Designing a minibinder against Streptococcus phosphoglycerate mutase

The target, phosphoglycerate mutase from Streptococcus: MSRKLYIMRHGETLFNQQKRVQGWSDSPLTEVGIQQAEDAGRFFKERHIFFDKAYSSTQERATDTLKLVTDAPYEQLKGLKEMNFGIFEAREENLLPKFRPGANSFEDLLVPYGGEDINQVGQRVYQTIQEVLDKTKDDSMLMVSHGAALWGLILHLKITLPADFRFSNCAVCQFGISRQDLSLEALINPLTREEILL

The starting binder, 81 residues long: GLEEILEEIEEDYEKVVEEAGGEEEKLDELANDLFVEFYEKYKDTEYKKDVVEAFIEYRIEMVEEYDKDDEDFEIYSKMTS

A model of the two together, with the target as the first chain:
Amino acid sequence: MSRKLYIMRHGETLFNQQKRVQGWSDSPLTEVGIQQAEDAGRFFKERHIFFDKAYSSTQERATDTLKLVTDAPYEQLKGLKEMNFGIFEAREENLLPKFRPGANSFEDLLVPYGGEDINQVGQRVYQTIQEVLDKTKDDSMLMVSHGAALWGLILHLKITLPADFRFSNCAVCQFGISRQDLSLEALINPLTREEILL
Amino acid sequence: GLEEILEEIEEDYEKVVEEAGGEEEKLDELANDLFVEFYEKYKDTEYKKDVVEAFIEYRIEMVEEYDKDDEDFEIYSKMTS
């Protein structure tokens, strides 16, 4: 029986609807966001995926999503927080600086604005996962985190995703665990049931 | 003082707009470089908030002039949540 880690983005929030920057700032799940989380929970049950333990970011939108997805015991982890967007927090998303030519992330562009470097975000998410794996031998785990946090992890692991892929609300990364090494096995949209096997 | 700082920002921003020559990506890059310059200079002063707000206003102007199609906007939003 192989060990699995499922990491998902939280459901839709008010700031998502409003197209407002939501890193360390927070807003409630919408009715759609609640339904998305409930649908993700049904997806896992239909696939006979049950979690020994769950974890969320300390940001309320992630914990609220987790509670709608699973009844598993859970714990909050600061290391799963979203990227901090600095002075842009709660402002319209279209005010953010553009990526540098050829880039697929903000890189360190937000650091002068008081935000985080995406590579530091990926490093802290990865380290947080490693700390969990050091403390448990659980076979099946869920983590609820955020879009840029997931992207930072992907960059840290040096994984190449399809060019047009995006982390929709409740999108799931399925990782296999060998000792403490993570292998991305699938990208799952539990709402549409679409899966990309890697 | 503040008035002199804001005038300097305006003058330098006008030069950035001219240098960009109507190219949106170049304008964005040069405007960001200009903000970093002024932010580093004033971040530990009483003028920090005013400098930040001035550059937010210029970013609003950039968005209004170079209104983007939904594709560009979606790229940025998939990095935020």

Binder helices 2 and 3 lie across a largely hydrophobic target surface that includes I87, F88, L95, P97, P112 and Y113, with the charged R91 and K98 alongside. Helix 4 meets target E93, F99, W151 and R166, and the binder's tail reaches target R9 and H10.

All structures and outcomes here are computed rather than measured, with each variant judged at its predicted interface. Each is built on and compared with the reference, the best design so far, which is initially the starting binder.

1. What happens with D67A and T80V? Binder D67 has no steady target partner, while T80, in the tail, touches target F85 and hydrogen-bonds to E93. Computed binding stays about level, and the reference is kept. A67 also lacks a steady partner. V80 bonds through its backbone to target Q22 and sits among F85, E93, L96 and F106, which may offset the lost hydroxyl.

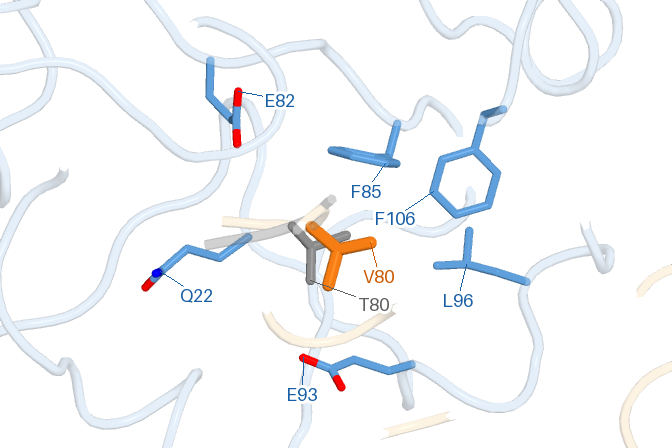
T80V with target Q22, F85, E93 and F106, showing the old side chain in gray, the new one in orange and target residues in blue. In every panel, a dashed line is a polar contact in that particular model; the discussion ignores those that don't recur across predictions.

2. How do R59W and Y76L fare? R59, on helix 3, lies against target F88, L95 and P97 and hydrogen-bonds to the L95 and L96 backbone. Y76, on helix 4, contacts target K98, F99 and F106 and bonds to the F99 backbone. The modelled interaction gets much weaker, and the pair is dropped. No reliable pose emerges, and either substitution could be responsible.

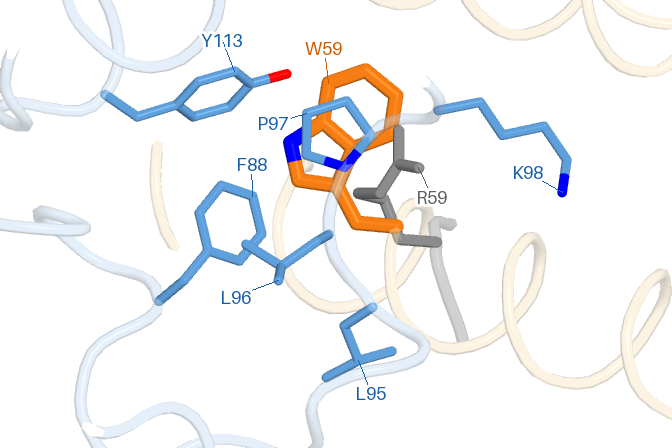
R59W, laid onto the reference pose, with target F88, L95, L96 and P97.

3. What does R59M do alone? It replaces the same backbone-bonding arginine with a flexible, nonpolar chain. Computed binding goes down, so R59 stays. The pose is uncertain, but methionine's side chain cannot donate hydrogen bonds, a plausible reason for the loss.

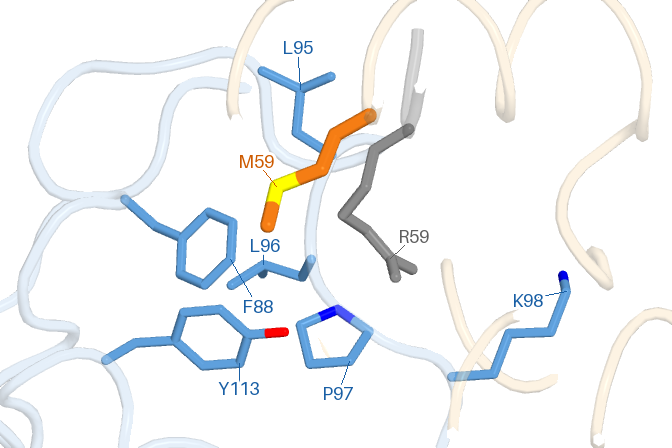
R59M with target F88, L95, L96 and P97.

4. What about R59T? A short, polar residue now takes the arginine's place beside target F88, L95 and P97. This is predicted to diminish binding greatly and is set aside. The binder cannot be placed with confidence, though threonine probably lacks the reach to reproduce arginine's contacts.

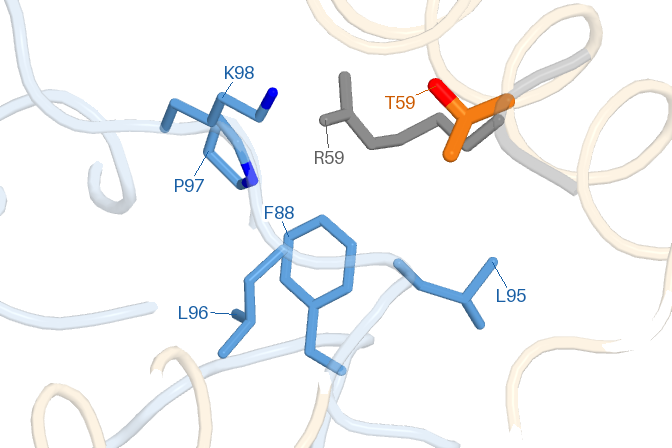
R59T with target F88, L95, L96 and P97.

5. What follows from D72Y and S81H? D72, on helix 4, only grazes target K98, while the binder's terminal S81 hydrogen-bonds to target R9 and, through its backbone, H10. The modelled interaction gets weaker, and neither is kept. Histidine may crowd the tail's site, but without a dependable pose or separate variants the cause is unresolved.

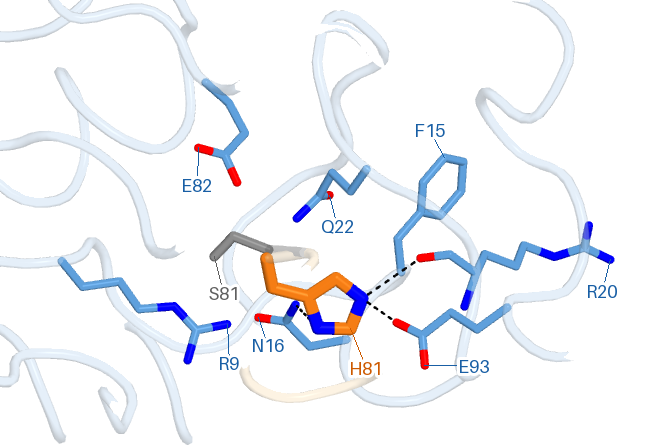
S81H with target R9, N16, Q22 and E82.

6. Does V63M change anything? V63, on helix 3, rests against target N94 and L95. Computed binding goes down, and valine remains. No trustworthy geometry shows why, although a longer chain may fit this spot less well than a compact, branched one.

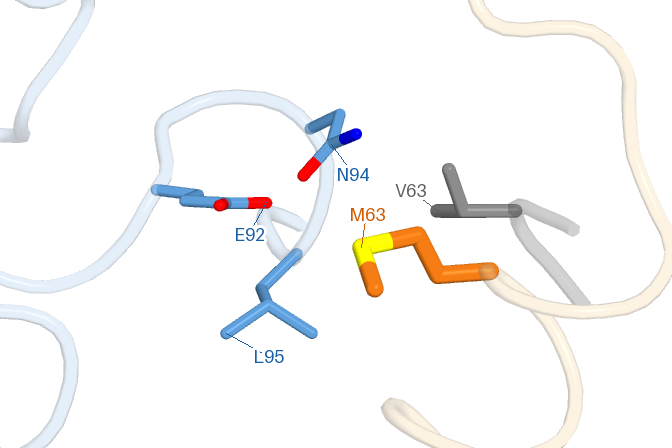
V63M with target E92, N94 and L95.

7. What is the effect of I56F? I56, on helix 3, contacts target I87, F88 and R91. The substitution is predicted to boost binding, and this variant becomes the reference. F56 has the same partners, and its ring probably covers them more fully. Elsewhere, binder V52 gains target Y113, while helix 2 loses a hydrogen bond to Y113 and some contact with P97 and P112.

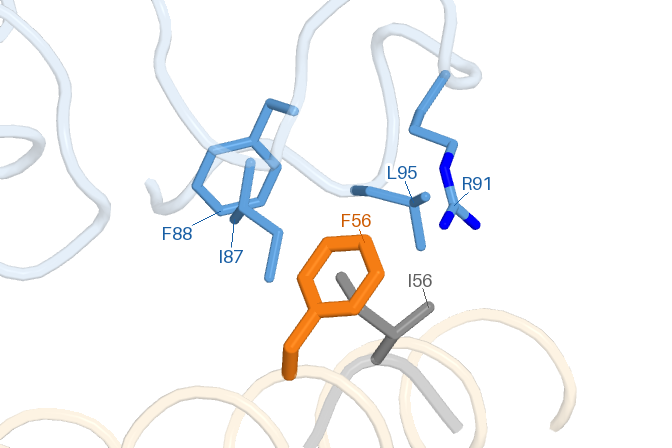
I56F with target I87, F88 and R91.

8. How does the binder respond to R59Q with T80M? In this reference, R59 touches target F88 and P97 and bonds to the L95 backbone, while T80 touches target F85 and bonds to E93. Computed binding goes down sharply, and both are discarded. Q59 keeps only the backbone bond, M80 keeps only the F85 contact, and binder Y76 loses target K98. Reduced contact at either substituted position could account for the drop.

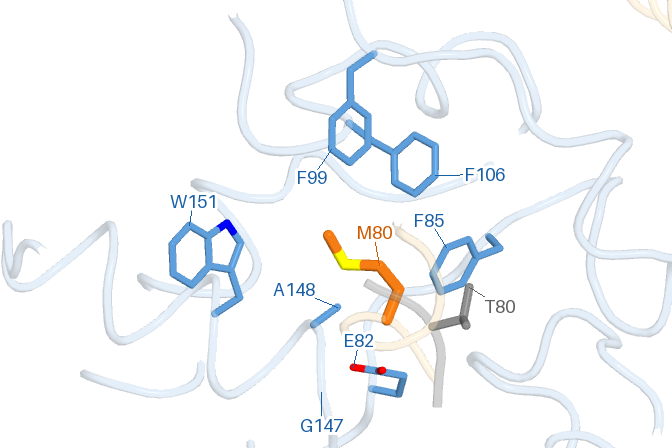
T80M with target F85, F99, F106 and W151.

9. What comes of N32M and R59Y? N32, on helix 2, just brushes target P97, while R59 engages target F88, L95 and P97. The modelled interaction gets far weaker, so the reference stands. The pose is unresolved. Losing arginine is the likelier cause, given R59M and R59T, but N32M may contribute.

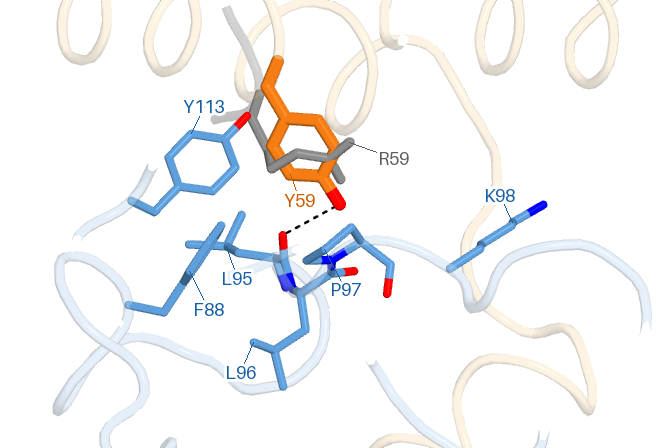
R59Y with target F88, L95, P97 and Y113.

10. What do two tryptophans, Y39W and F56W, do? Y39, on helix 2, touches target P112, and F56 covers target I87, F88 and R91. The pair is predicted to diminish binding severely and is not retained. Both rings keep those partners, and W56 reaches target L95 as binder I60 loses it. Contacts also appear elsewhere with target K19, P101 and R166, so the contacts do not readily explain the result.

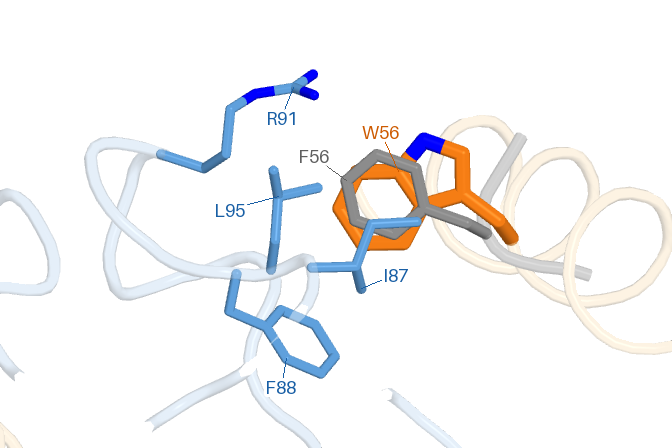
F56W with target I87, F88, R91 and L95.

11. How about N32Y with K78Q? N32 makes only glancing contact with target P97, as does K78, on helix 4, with target A163. Computed binding goes up greatly, and both enter the reference. Y32 lies against target L109 and Y113 and hydrogen-bonds to the L109 backbone. Q78 meets target R166 and F167 and bonds to the F167 backbone. Each plausibly turns a marginal position into an anchor, though their shares cannot be separated.

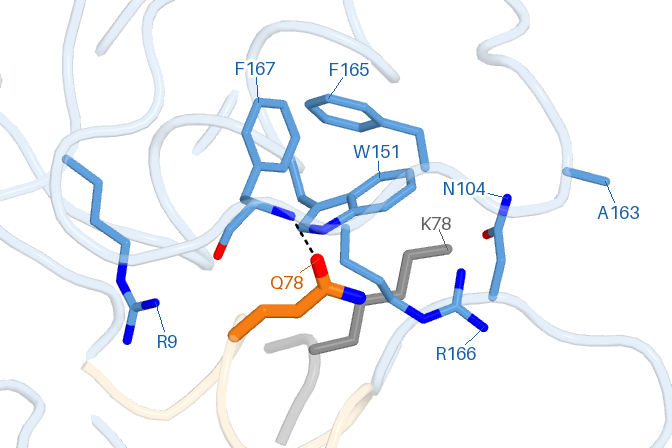
K78Q with target A163, R166 and F167.

12. Where do F56Q and T80F lead? F56 still covers target I87, F88 and R91, while T80 now touches target F106 and bonds to E93 and the Q22 backbone. The modelled interaction gets much weaker, and the pair is dropped. Q56 retains only I87. F80 trades the hydrogen bonds for contacts including target F85, F99 and W151, and binder Q78 loses target R166 and its bond to F167. Poorer coverage at 56, a displaced tail, or both may be responsible.

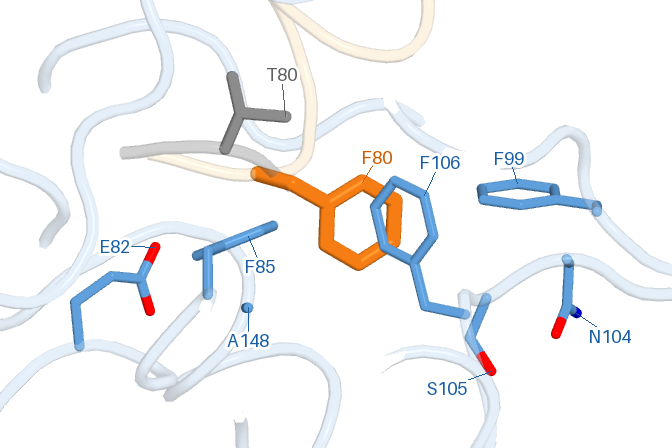
T80F with target F85, F99, F106 and A148.

13. What results from E24F and D67M? E24, on helix 2, forms a salt bridge with target K98, and the binder's loop residue D67 has no lasting contact. Together they are predicted to boost binding, and both are carried forward. F24 rests against target K98, perhaps along its hydrocarbon stem, and M67 reaches target N94. The added packing seems to outweigh the lost salt bridge.

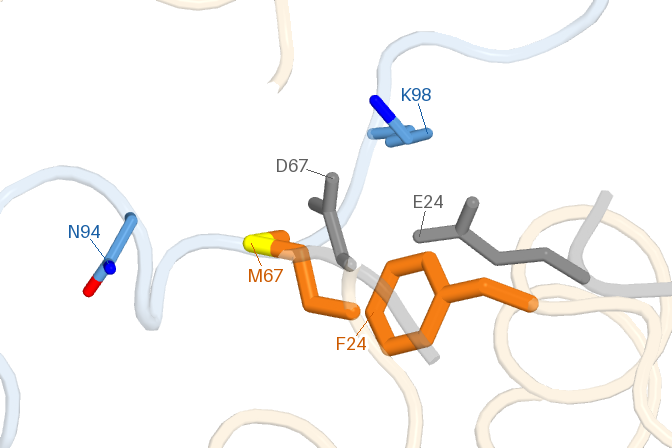
E24F and D67M with target K98 and N94.

14. What does the charge reversal D28R do? D28, on helix 2, contacts target K98 and hydrogen-bonds to its backbone. Computed binding goes down steeply, so aspartate stays. R28 still touches K98 but bonds to the target's L96 backbone instead. Binder E25 gains a salt bridge to K98, while V52, R59 and S77 lose contacts with target Y113, L95 and E93, respectively. A long, positive chain beside lysine probably unsettles the surrounding interface.

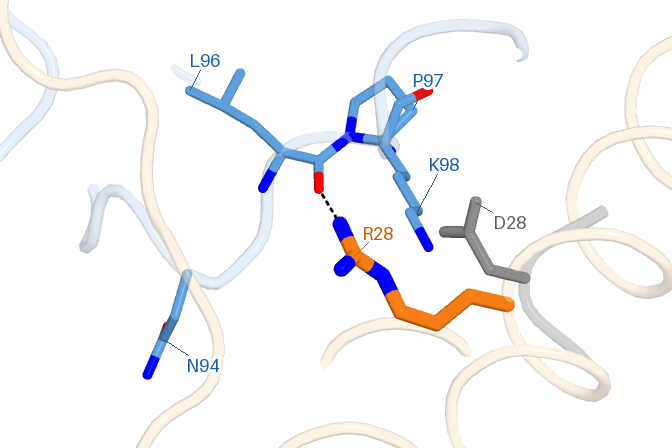
D28R with target L96, P97 and K98.

15. How do I75T and M79Y compare with the reference? On helix 4, I75 touches target F99 and M79 touches target W151. The modelled interaction is essentially unchanged, and neither is adopted. T75 has no steady contact, whereas Y79 meets both F99 and W151, so a loss and a gain may cancel.

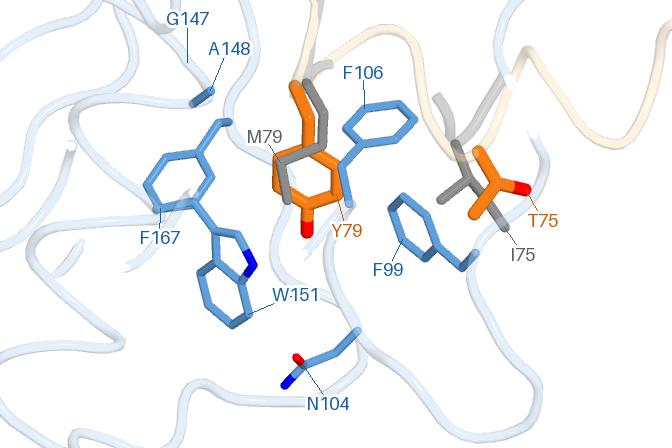
M79Y and I75T with target F99, W151 and F167.

16. What happens with F73Y and M79F? F73, on helix 4, contacts target E93 and N94, and M79 sits against target W151. Computed binding holds about steady, leaving the reference in place. Y73 keeps only N94, while F79 touches target F99, W151 and F167. Position 79 appears to have room for a ring, with no net benefit in this pairing.

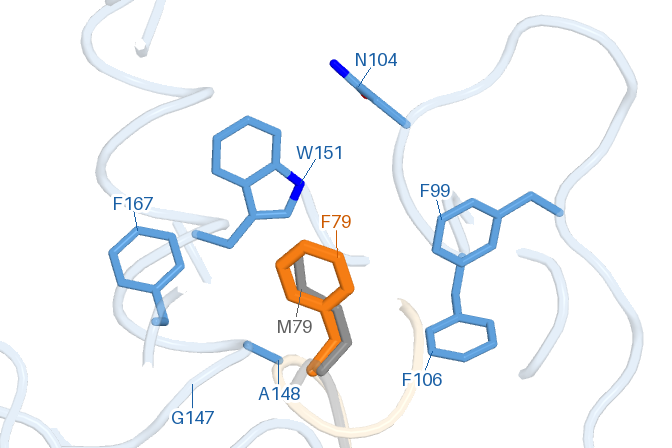
M79F with target F99, W151 and F167.

The best design overall is variant 13, which carries E24F, N32Y, I56F, D67M and K78Q. Its predicted binding is far stronger than that of the starting binder, and its interface is modelled with confidence.

Its sequence: GLEEILEEIEEDYEKVVEEAGGEFEKLDELAYDLFVEFYEKYKDTEYKKDVVEAFFEYRIEMVEEYMKDDEDFEIYSQMTS

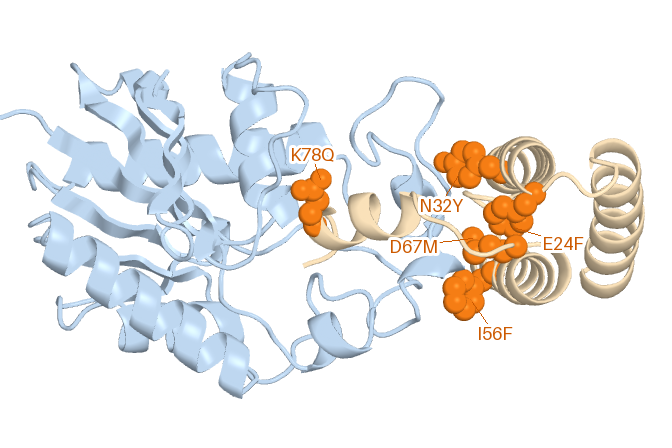
The whole final complex, with the target in pale blue, the binder in pale orange and the side chains that differ from the start as orange spheres.

Against this target, the predictions favor hydrophobic packing combined with hydrogen bonds to the target's backbone. On the binder, single substitutions support arginine at 59 for the backbone of target L95 and L96, aspartate at 28 beside target K98, phenylalanine at 56 over target I87, F88 and R91, and compact valine at 63. Tyrosine at 32 and glutamine at 78, which both reach target backbone, are favored as a pair, as are the nonpolar F24 and M67.

On weaker evidence from paired substitutions, the predictions also favor keeping binder Y76 and a tail of small residues, with threonine or valine at 80 and serine at 81. Position 79 appears to accept methionine or an aromatic ring against target W151. The predictions argue against replacing R59, putting arginine at 28 or lengthening 63 to methionine and, less certainly, against bulky tail residues, glutamine at 56, or tryptophans at 39 and 56 together.